Worked Example: Fitting a Nanobody to a DUF2262 Domain

The target is a DUF2262 domain-containing protein from Pseudoglutamicibacter cumminsii, and the binder is a nanobody, a single antibody domain that reaches its target mainly through three loops, CDR1 to CDR3. Residues are numbered sequentially along each chain as shown, not by an antibody scheme.

Target sequence: MNYEFHDFETLVEIPGEGQVRLILSDDLDAAYAPLSPEMTARIAEALEKAPEWLAVARQRIREEFPDGEEPELTSVCVLSEPPEPLRFGVSFWLAEDRDHGRGLQFAATETEGYTVVEYGGAEVAFY

Starting nanobody: EVQLQESGGGLVQAGGSLRLSCAASGRTSSIFRMGWFRQAPGKEREFVAEINWIGGSTYYADSVKGRFTISRDNAKNTVYLQMNSLKPEDTAVYYCAATDIRTFEPAYWGQGTQVTVSS

Predicted starting complex, target first:
């Protein structure tokens, strides 16, 4: 996997979701240099496992909007770099609240995949 | 920074059509949605239509569904609003707005273009 970022953003294809923005937090040293192989590999793994964290994210949104339409994934934001554990945010567009959307932050775990560590409006995905 | 420039407004008879354009310039890679709002004299600004920049999903106010169509040309960083079957009630200043992917609220606004529908 090779990612070419412009203004901290690039487009990636996520099966079942189409093209989605992949964003590097501008707080990361990695946002200002070519990505290391380690950073590239862990981003690729997270994107490959999107069905896992999408299911978790959509379930969390469904708790707030039980009769809502399926949320549209809009971005994935990388919030950490090695040696820190993987942390990333995801944002969603919602028909039920199109001006705020929803955002979640995930921490990757060794055994169970992905833990929601914050939930809120779409801005939560980015810090 | 993103700058937005509307064009295409004017005077038209009821039942007629107009096509508005909004060209974006500056840091356009951060745009998530673009769309149109309108404001009639003495009224609050209201949502008309929006389109998601990458996926192309569209959303319309109930008052314009079936008559207005929003579209985009990402190569030109431009959105269009095709307005058909215009009514005097559509008379307003139409504003283009763009939403940064991080804020989800309209962050950038154009100067507005007048649409006047005469009976």
């Amino acid at each position: 996997m090779n990612y070419e970022f412009h203004d901290f953003e690039t487009l990636v294809e996520i099966p079942g979701e189409g093209q989605v923005r992949l964003i590097l937090s501008d707080d990361l040293d990695a946002a200002y240099a070519p990505l290391s192989p380690e950073m590239t590999a862990r981003i690729a793994e997270a994107l490959e496992k999107a069905p896992e964290w999408l299911a978790v994210a959509r379930q969390r949104i469904r708790e707030e909007f039980p009769d809502g339409e399926e949320p549209e994934l809009t971005s994935v934001c990388v919030l950490s770099e090695p040696p820190e554990p993987l942390r990333f945010g995801v944002s969603f567009w919602l028909a039920e609240d199109r001006d705020h959307g929803r955002g979640l932050q995930f921490a990757a775990t060794e055994t169970e995949g992905y833990t929601v560590v914050e939930y809120g409006g779409a801005e939560v995905a980015f810090y | 920074e993103v700058q937005l420039q509307e064009s295409g407004g004017g005077l038209v008879q009821a039942g007629g059509s107009l096509r508005l354009s909004c060209a974006a310039s500056g840091r356009t890679s951060s745009i998530f949605r673009m769309g149109w709002f309108r404001q009639a004299p003495g009224k609050e600004r209201e949502f008309v239509a929006e389109i998601n920049w990458i996926g192309g999903s569209t959303y319309y106010a109930d008052s314009v569904k079936g008559r207005f169509t929003i579209s985009r040309d990402n190569a030109k960083n431009t959105v269009y609003l095709q307005m058909n079957s215009l009514k005097p009630e559509d008379t307003a200043v139409y504003y283009c707005a763009a939403t940064d992917i991080r804020t989800f609220e309209p962050a950038y606004w154009g100067q507005g273009t007048q649409v006047t529908v005469s009976s």

The structures here, and every verdict on binding, are computed; none has been measured. Each trial alters the current lead, the best design so far, and is compared with it.

The site on the target combines strands (Glu9, Leu11, Gln19, Arg21, Ile23, Glu72 to Ser75, Phe92, Trp93), loops (Asp7, Ala95, Arg98 to Gly101) and helical residues (Ala122, Glu123, Phe126). It offers greasy and aromatic surface beside charges of both signs. In the starting model, the binder's Phe104 in CDR3 lies against target Thr74, Phe92, Trp93, His100, Gly101 and Ala122. In CDR2, binder Glu50 forms a salt bridge with target Arg98, and Ile54 rests on target Gln19 and Arg21. In CDR1, binder Phe32 and Arg33 both touch target Trp93.

Trial 1. Ile54Thr + Ser57Arg vs. the current lead: predicted weaker. The lead is unchanged. Both positions are in CDR2. Ile54 lies against target Gln19 and Arg21, while Ser57 makes only slight contact with target Glu72. Neither new side chain is placed with confidence. Threonine is smaller and more polar than isoleucine, so lost greasy contact may contribute, but the pair cannot be separated here.

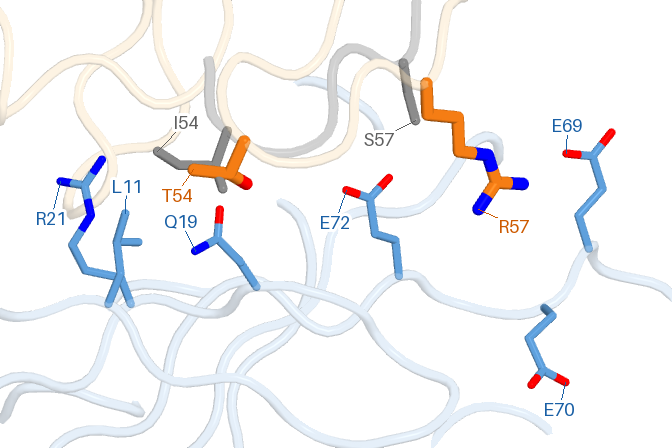
Ile54Thr + Ser57Arg in close-up, with the old side chains gray, the new ones orange, and target residues Leu11, Gln19, Arg21, Glu69, Glu70 and Glu72 blue. Only one of the repeated predictions is pictured each time, with dashes for its possible hydrogen bonds; the discussion ignores those that don't recur across predictions.

Trial 2. Ile101Gln seems to diminish affinity, according to the prediction. The lead stands. Ile101, in CDR3, rests against target Arg21 and Ser75. The model gives no reliable position for Gln101, so its new contacts are unknown. A likely reason for the loss is polarity: glutamine's amide gives up the greasy surface that isoleucine offers.

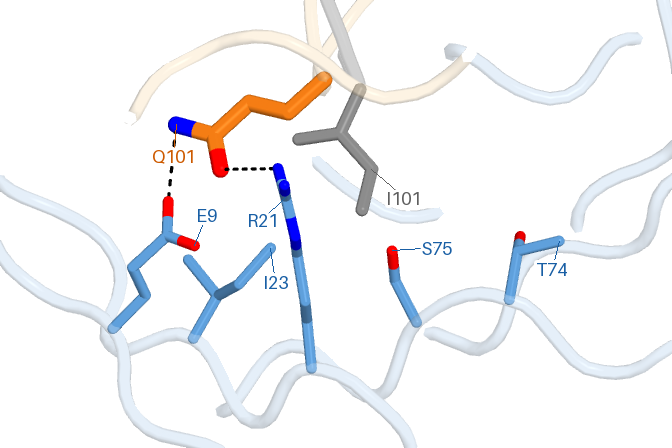
Ile101Gln in close-up, with target residues Glu9, Arg21, Ile23, Thr74 and Ser75.

Trial 3. Tyr59Met is evaluated for its effect on binding to the target, and the predicted call is unfavorable. The lead is kept. Tyr59, in CDR2, lays its side chain on target Arg98. Met59 cannot be placed with confidence. Methionine is greasy but has no aromatic ring, and the loss of that flat face beside a positively charged arginine may explain the result.

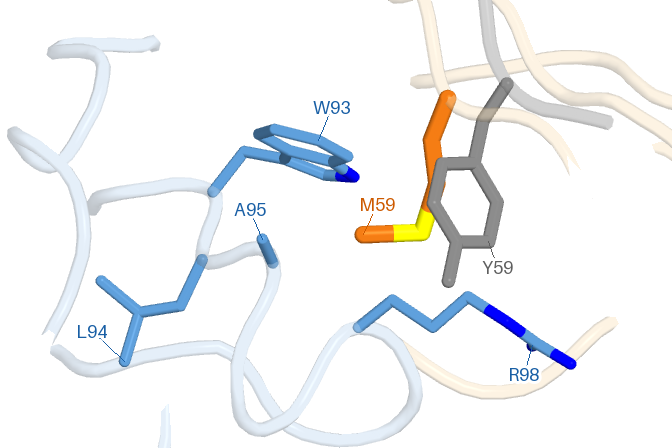
Tyr59Met in close-up, with target residues Trp93, Leu94, Ala95 and Arg98.

Trial 4. Phe32Tyr + Glu50Arg vs. the current lead: predicted far weaker. The lead is unchanged. Phe32, in CDR1, touches target Thr74 and Trp93; Glu50, in CDR2, holds its salt bridge with target Arg98. Neither replacement has a dependable position. Arg50 would bring positive charge to a place where the lead pairs a negative one with Arg98, a plausible cause of the drop, though the trial does not isolate it from Phe32Tyr.

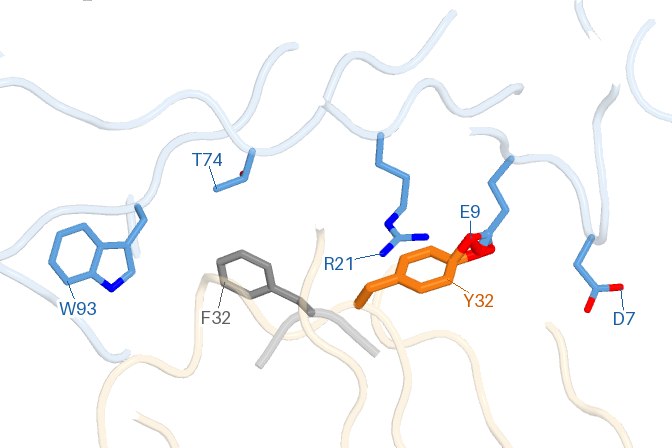
Phe32Tyr in close-up, with target residues Asp7, Glu9, Arg21, Thr74 and Trp93.

Trial 5. Gly55Arg seems to enhance affinity, according to the prediction. The design with Arg55 becomes the current lead. Gly55, in CDR2, has no steady contact with the target. Arg55 forms a salt bridge with target Glu72, its side chain hydrogen-bonds to the backbone of target Glu17 and Leu73, and it lies against Glu17 and Glu72. The hydrogen bond from binder Arg33 to the backbone of target Arg98 disappears. Opposite charge near Glu72 probably accounts for much of the gain.

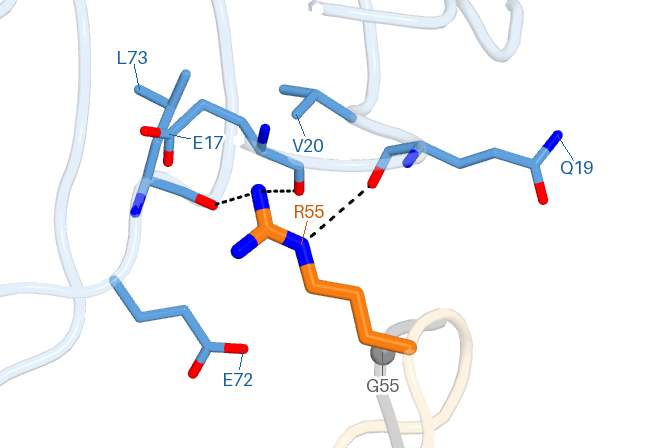
Gly55Arg in close-up, with target residues Glu17, Gln19, Val20, Glu72 and Leu73.

Trial 6. Asn52Asp is evaluated for its effect on binding to the target, and the predicted call is favorable. Asp52 joins Arg55 in the current lead. Asn52, in CDR2, hydrogen-bonds to target Glu72; Asp52 instead places a second negative charge near that glutamate. Arg55 also loses its packing against Glu72 and its bond to the backbone of target Leu73, and Tyr59 leaves target Ala95. These contacts do not explain the improvement.

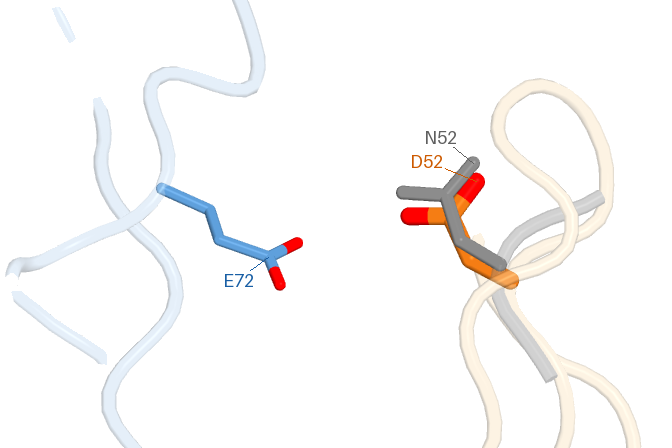
Asn52Asp in close-up, with target residue Glu72.

Trial 7. Phe32Trp + Arg55Gln vs. the current lead: predicted far weaker. The lead is unchanged. Trp32 still touches target Trp93 but no longer Thr74. Arg55 has been bridging to target Glu72 and hydrogen-bonding to the backbone of Glu17 and Gln19; Gln55 only grazes those three residues. Elsewhere, binder Arg102 gains contact with target Ile23, while Tyr59 leaves Arg98 and Phe104 leaves His100. Glutamine carries no charge to pair with Glu72, which may matter most, but the two mutations arrive together.

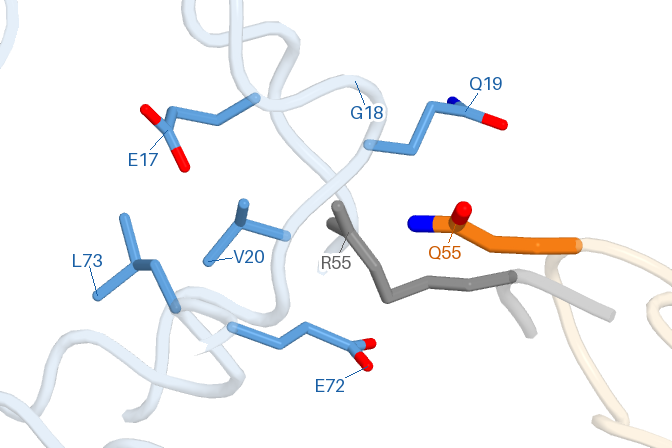
Arg55Gln in close-up, with target residues Glu17, Gly18, Gln19, Val20, Glu72 and Leu73.

Trial 8. Ser57Arg seems to diminish affinity, according to the prediction. The lead stands. The new side chain looks well occupied: Arg57 forms a salt bridge with target Glu72 and lies on target Trp93. Tyr59 gains a hydrogen bond to Trp93, and Arg102 a backbone-to-backbone one with target Glu123. Yet binder Phe32 and Arg33 both lose Trp93, and Phe47, a framework residue, loses Arg98. Perhaps the bulk of arginine disturbs its neighbors at more cost than the new bridge repays.

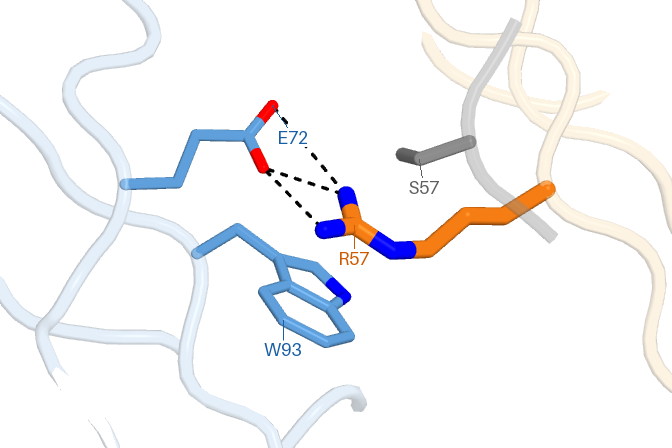
Ser57Arg in close-up, with target residues Glu72 and Trp93.

Trial 9. Phe104Met is evaluated for its effect on binding to the target, and the predicted call is strongly unfavorable. The lead is kept. Phe104, in CDR3, touches six target residues: Thr74, Phe92, Trp93, His100, Gly101 and Ala122. Met104 keeps only Thr74, His100 and Ala122. A new hydrogen bond from Arg55 to the backbone of target Leu73 does not rescue the design. Methionine is greasy but not aromatic, so the missing ring is a reasonable suspect.

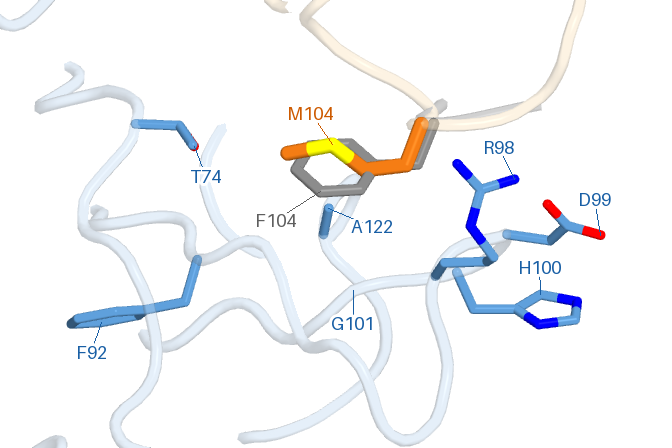
Phe104Met in close-up, with target residues Thr74, Phe92, Arg98, Asp99, His100, Gly101 and Ala122.

Trial 10. Ile101Phe vs. the current lead: predicted roughly equivalent. The lead is retained. Ile101 now touches only target Arg21, whereas Phe101 spreads over target Glu9, Arg21, Ile23 and Phe126. Tyr59 regains Ala95, and Arg55 trades a hydrogen bond to the backbone of Gln19 for one to that of Leu73. The contacts do not show why the wider coverage brings no gain, but a larger greasy side chain appears to be tolerated.

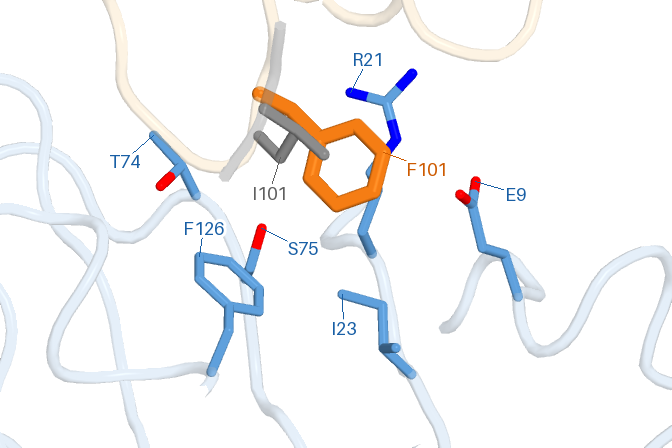
Ile101Phe in close-up, with target residues Glu9, Arg21, Ile23, Thr74, Ser75 and Phe126.

Trial 11. Ser29Lys + Ile54Asp seems to diminish affinity greatly, according to the prediction. The lead stands. Ser29, in CDR1, sits lightly near target Asp7, Glu9 and Arg21; Lys29 rests on target His6, and its backbone hydrogen-bonds to Arg21. Ile54 lies on target Leu11, whereas Asp54 forms a salt bridge with Arg21. The loss of greasy contact with Leu11 may outweigh that bridge, but the share of each mutation is unknown.

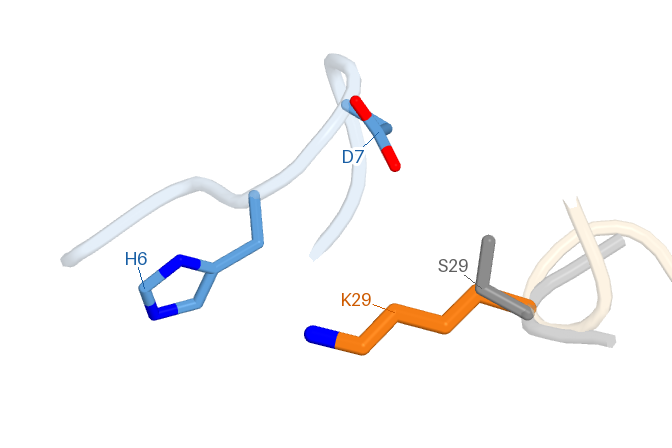
Ser29Lys in close-up, with target residues His6 and Asp7.

Trial 12. Arg55Gly is evaluated for its effect on binding to the target, and the predicted call is strongly unfavorable. The lead is kept. This reverses the mutation of trial 5, now with Asp52 present. Arg55 supplies the salt bridge to target Glu72 and side-chain hydrogen bonds to the backbone of target Glu17 and Gln19. Glycine has no side chain to replace them, and its position is not modelled with confidence. Here the change stands alone, so the loss can be assigned to position 55.

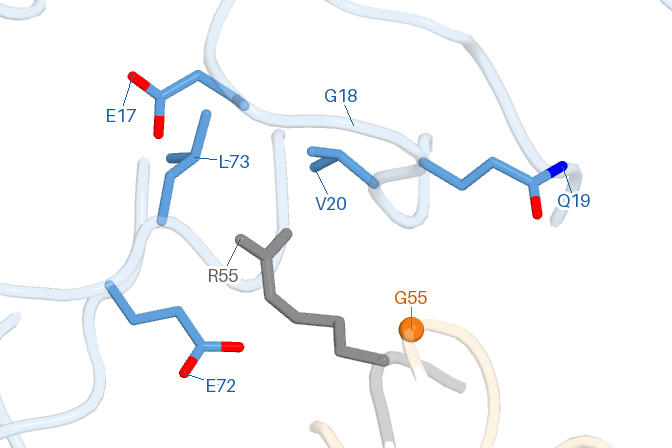
Arg55Gly in close-up, with target residues Glu17, Gly18, Gln19, Val20, Glu72 and Leu73.

Trial 13. Phe104Thr vs. the current lead: predicted far weaker. The lead is unchanged. Phe104 still has its six target neighbors, from Thr74 to Ala122. Thr104 has no trustworthy position, so its contacts cannot be listed. Threonine is smaller, more polar and not aromatic, and it probably cannot cover the same surface.

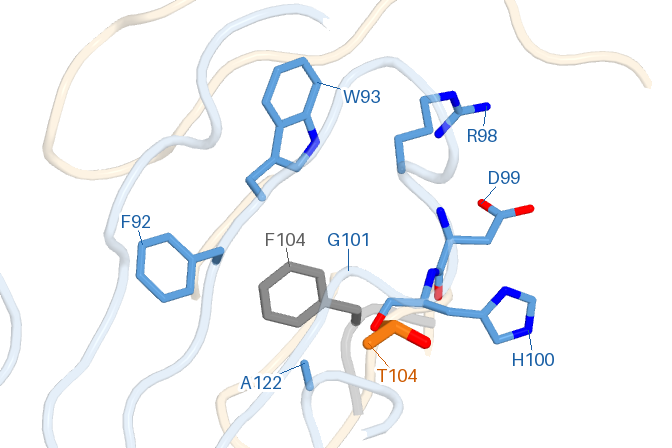
Phe104Thr in close-up, laid onto the earlier design's pose, with target residues Phe92, Trp93, Arg98, Asp99, His100, Gly101 and Ala122.

Trial 14. Ser29Thr + Ser57Glu seems to diminish affinity greatly, according to the prediction. The lead stands. Both serines make only light contact, Ser29 with target Asp7, Glu9 and Arg21, and Ser57 with target Glu72. Neither replacement is placed reliably. Glu57 would put negative charge near Glu72, so repulsion is possible, but the trial does not separate it from the change at position 29.

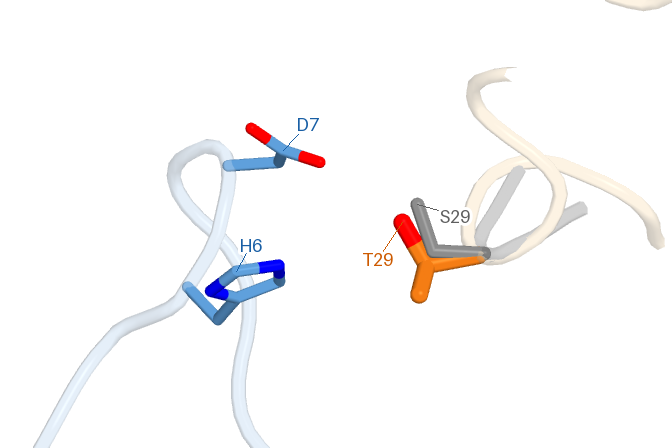
Ser29Thr in close-up, with target residues His6 and Asp7.

Trial 15. Arg27Asn is evaluated for its effect on binding to the target, and the predicted call is neutral. The lead is retained. Arg27, in CDR1, has only a slight contact with target Asp7, and Asn27 has much the same. With so little contact at stake, removing the positive charge plausibly costs little.

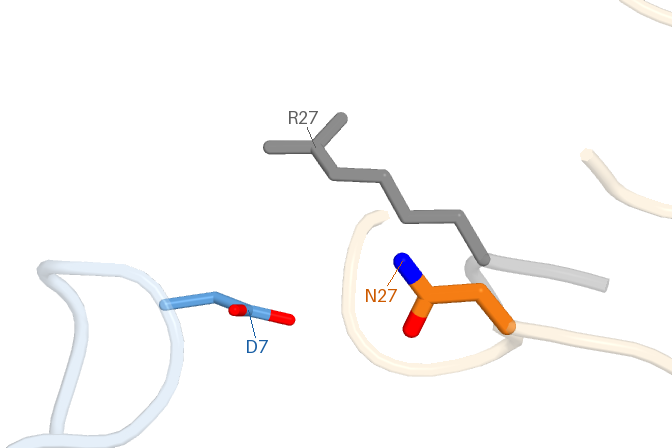
Arg27Asn in close-up, with target residue Asp7.

Trial 16. Arg33Met + Thr99Ile vs. the current lead: predicted far stronger. The double mutant becomes the current lead. Met33, in CDR1, lies on target Trp93 as Arg33 does. Thr99, in CDR3, has no steady contact, and Ile99 just reaches target Arg98. Nearby, Ser29 and Ser30 gain hydrogen bonds to target Glu9, while Ile31 loses its backbone bond to Arg21 and Phe32 loses Thr74 and Trp93. In the starting model Arg33 sits near Arg98, so removing a positive charge may help, but the two mutations are not tested apart.

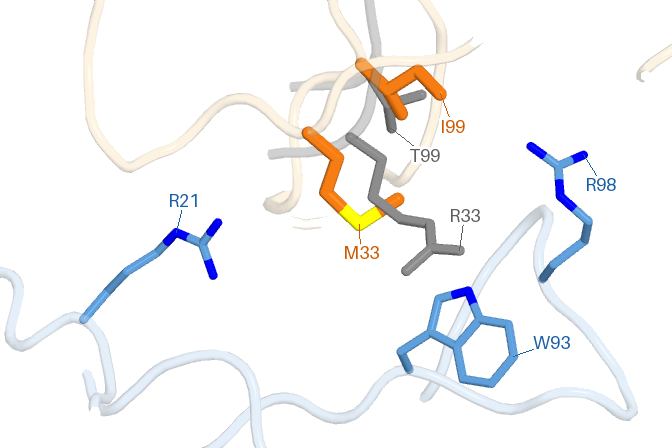
Arg33Met + Thr99Ile in close-up, with target residues Arg21, Trp93 and Arg98.

The best design overall is therefore the one from trial 16, which carries Arg33Met, Asn52Asp, Gly55Arg and Thr99Ile. It is predicted to bind far more strongly than the starting nanobody. In its model, Asp52 forms a salt bridge with target Arg21, a contact not seen when that mutation first appears.

Final nanobody: EVQLQESGGGLVQAGGSLRLSCAASGRTSSIFMMGWFRQAPGKEREFVAEIDWIRGSTYYADSVKGRFTISRDNAKNTVYLQMNSLKPEDTAVYYCAAIDIRTFEPAYWGQGTQVTVSS

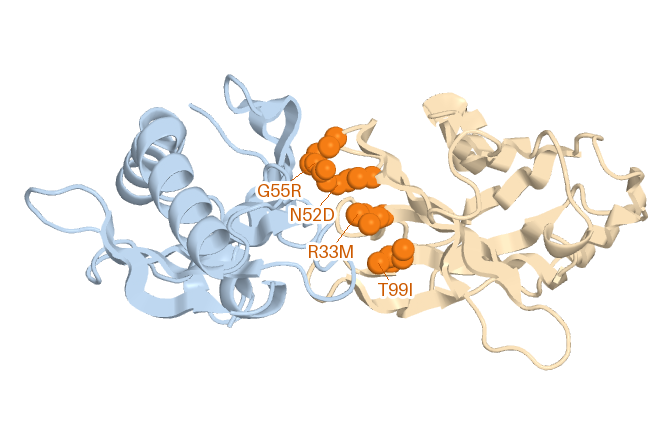
The whole final complex, with the target pale blue, the binder pale orange, and the side chains that differ from the starting design shown as orange spheres.

What does this target want from a binder? The predictions favor a large aromatic residue at binder position 104, set among target Phe92, Trp93, His100, Gly101 and Ala122; methionine and threonine both fall far short. They favor arginine at 55, where it pairs with target Glu72, and glycine there is costly. Position 101 calls for a greasy side chain, with isoleucine and phenylalanine about equal and glutamine worse. At 59, tyrosine against target Arg98 is preferred to methionine.

Aspartate at 52 is favored, though the contacts do not fully say why. Methionine at 33 with isoleucine at 99 is strongly favored as a pair. Glu50 and Ile54 look worth keeping, one for its charge opposite Arg98 and the other for its greasy contact, but they were changed only alongside other residues. The same doubt covers Ser29 and Phe32. Position 27 tolerates asparagine.

The predictions advise against arginine at 57, even though it finds a partner in Glu72. A new salt bridge is no guarantee of tighter predicted binding if neighboring contacts are lost.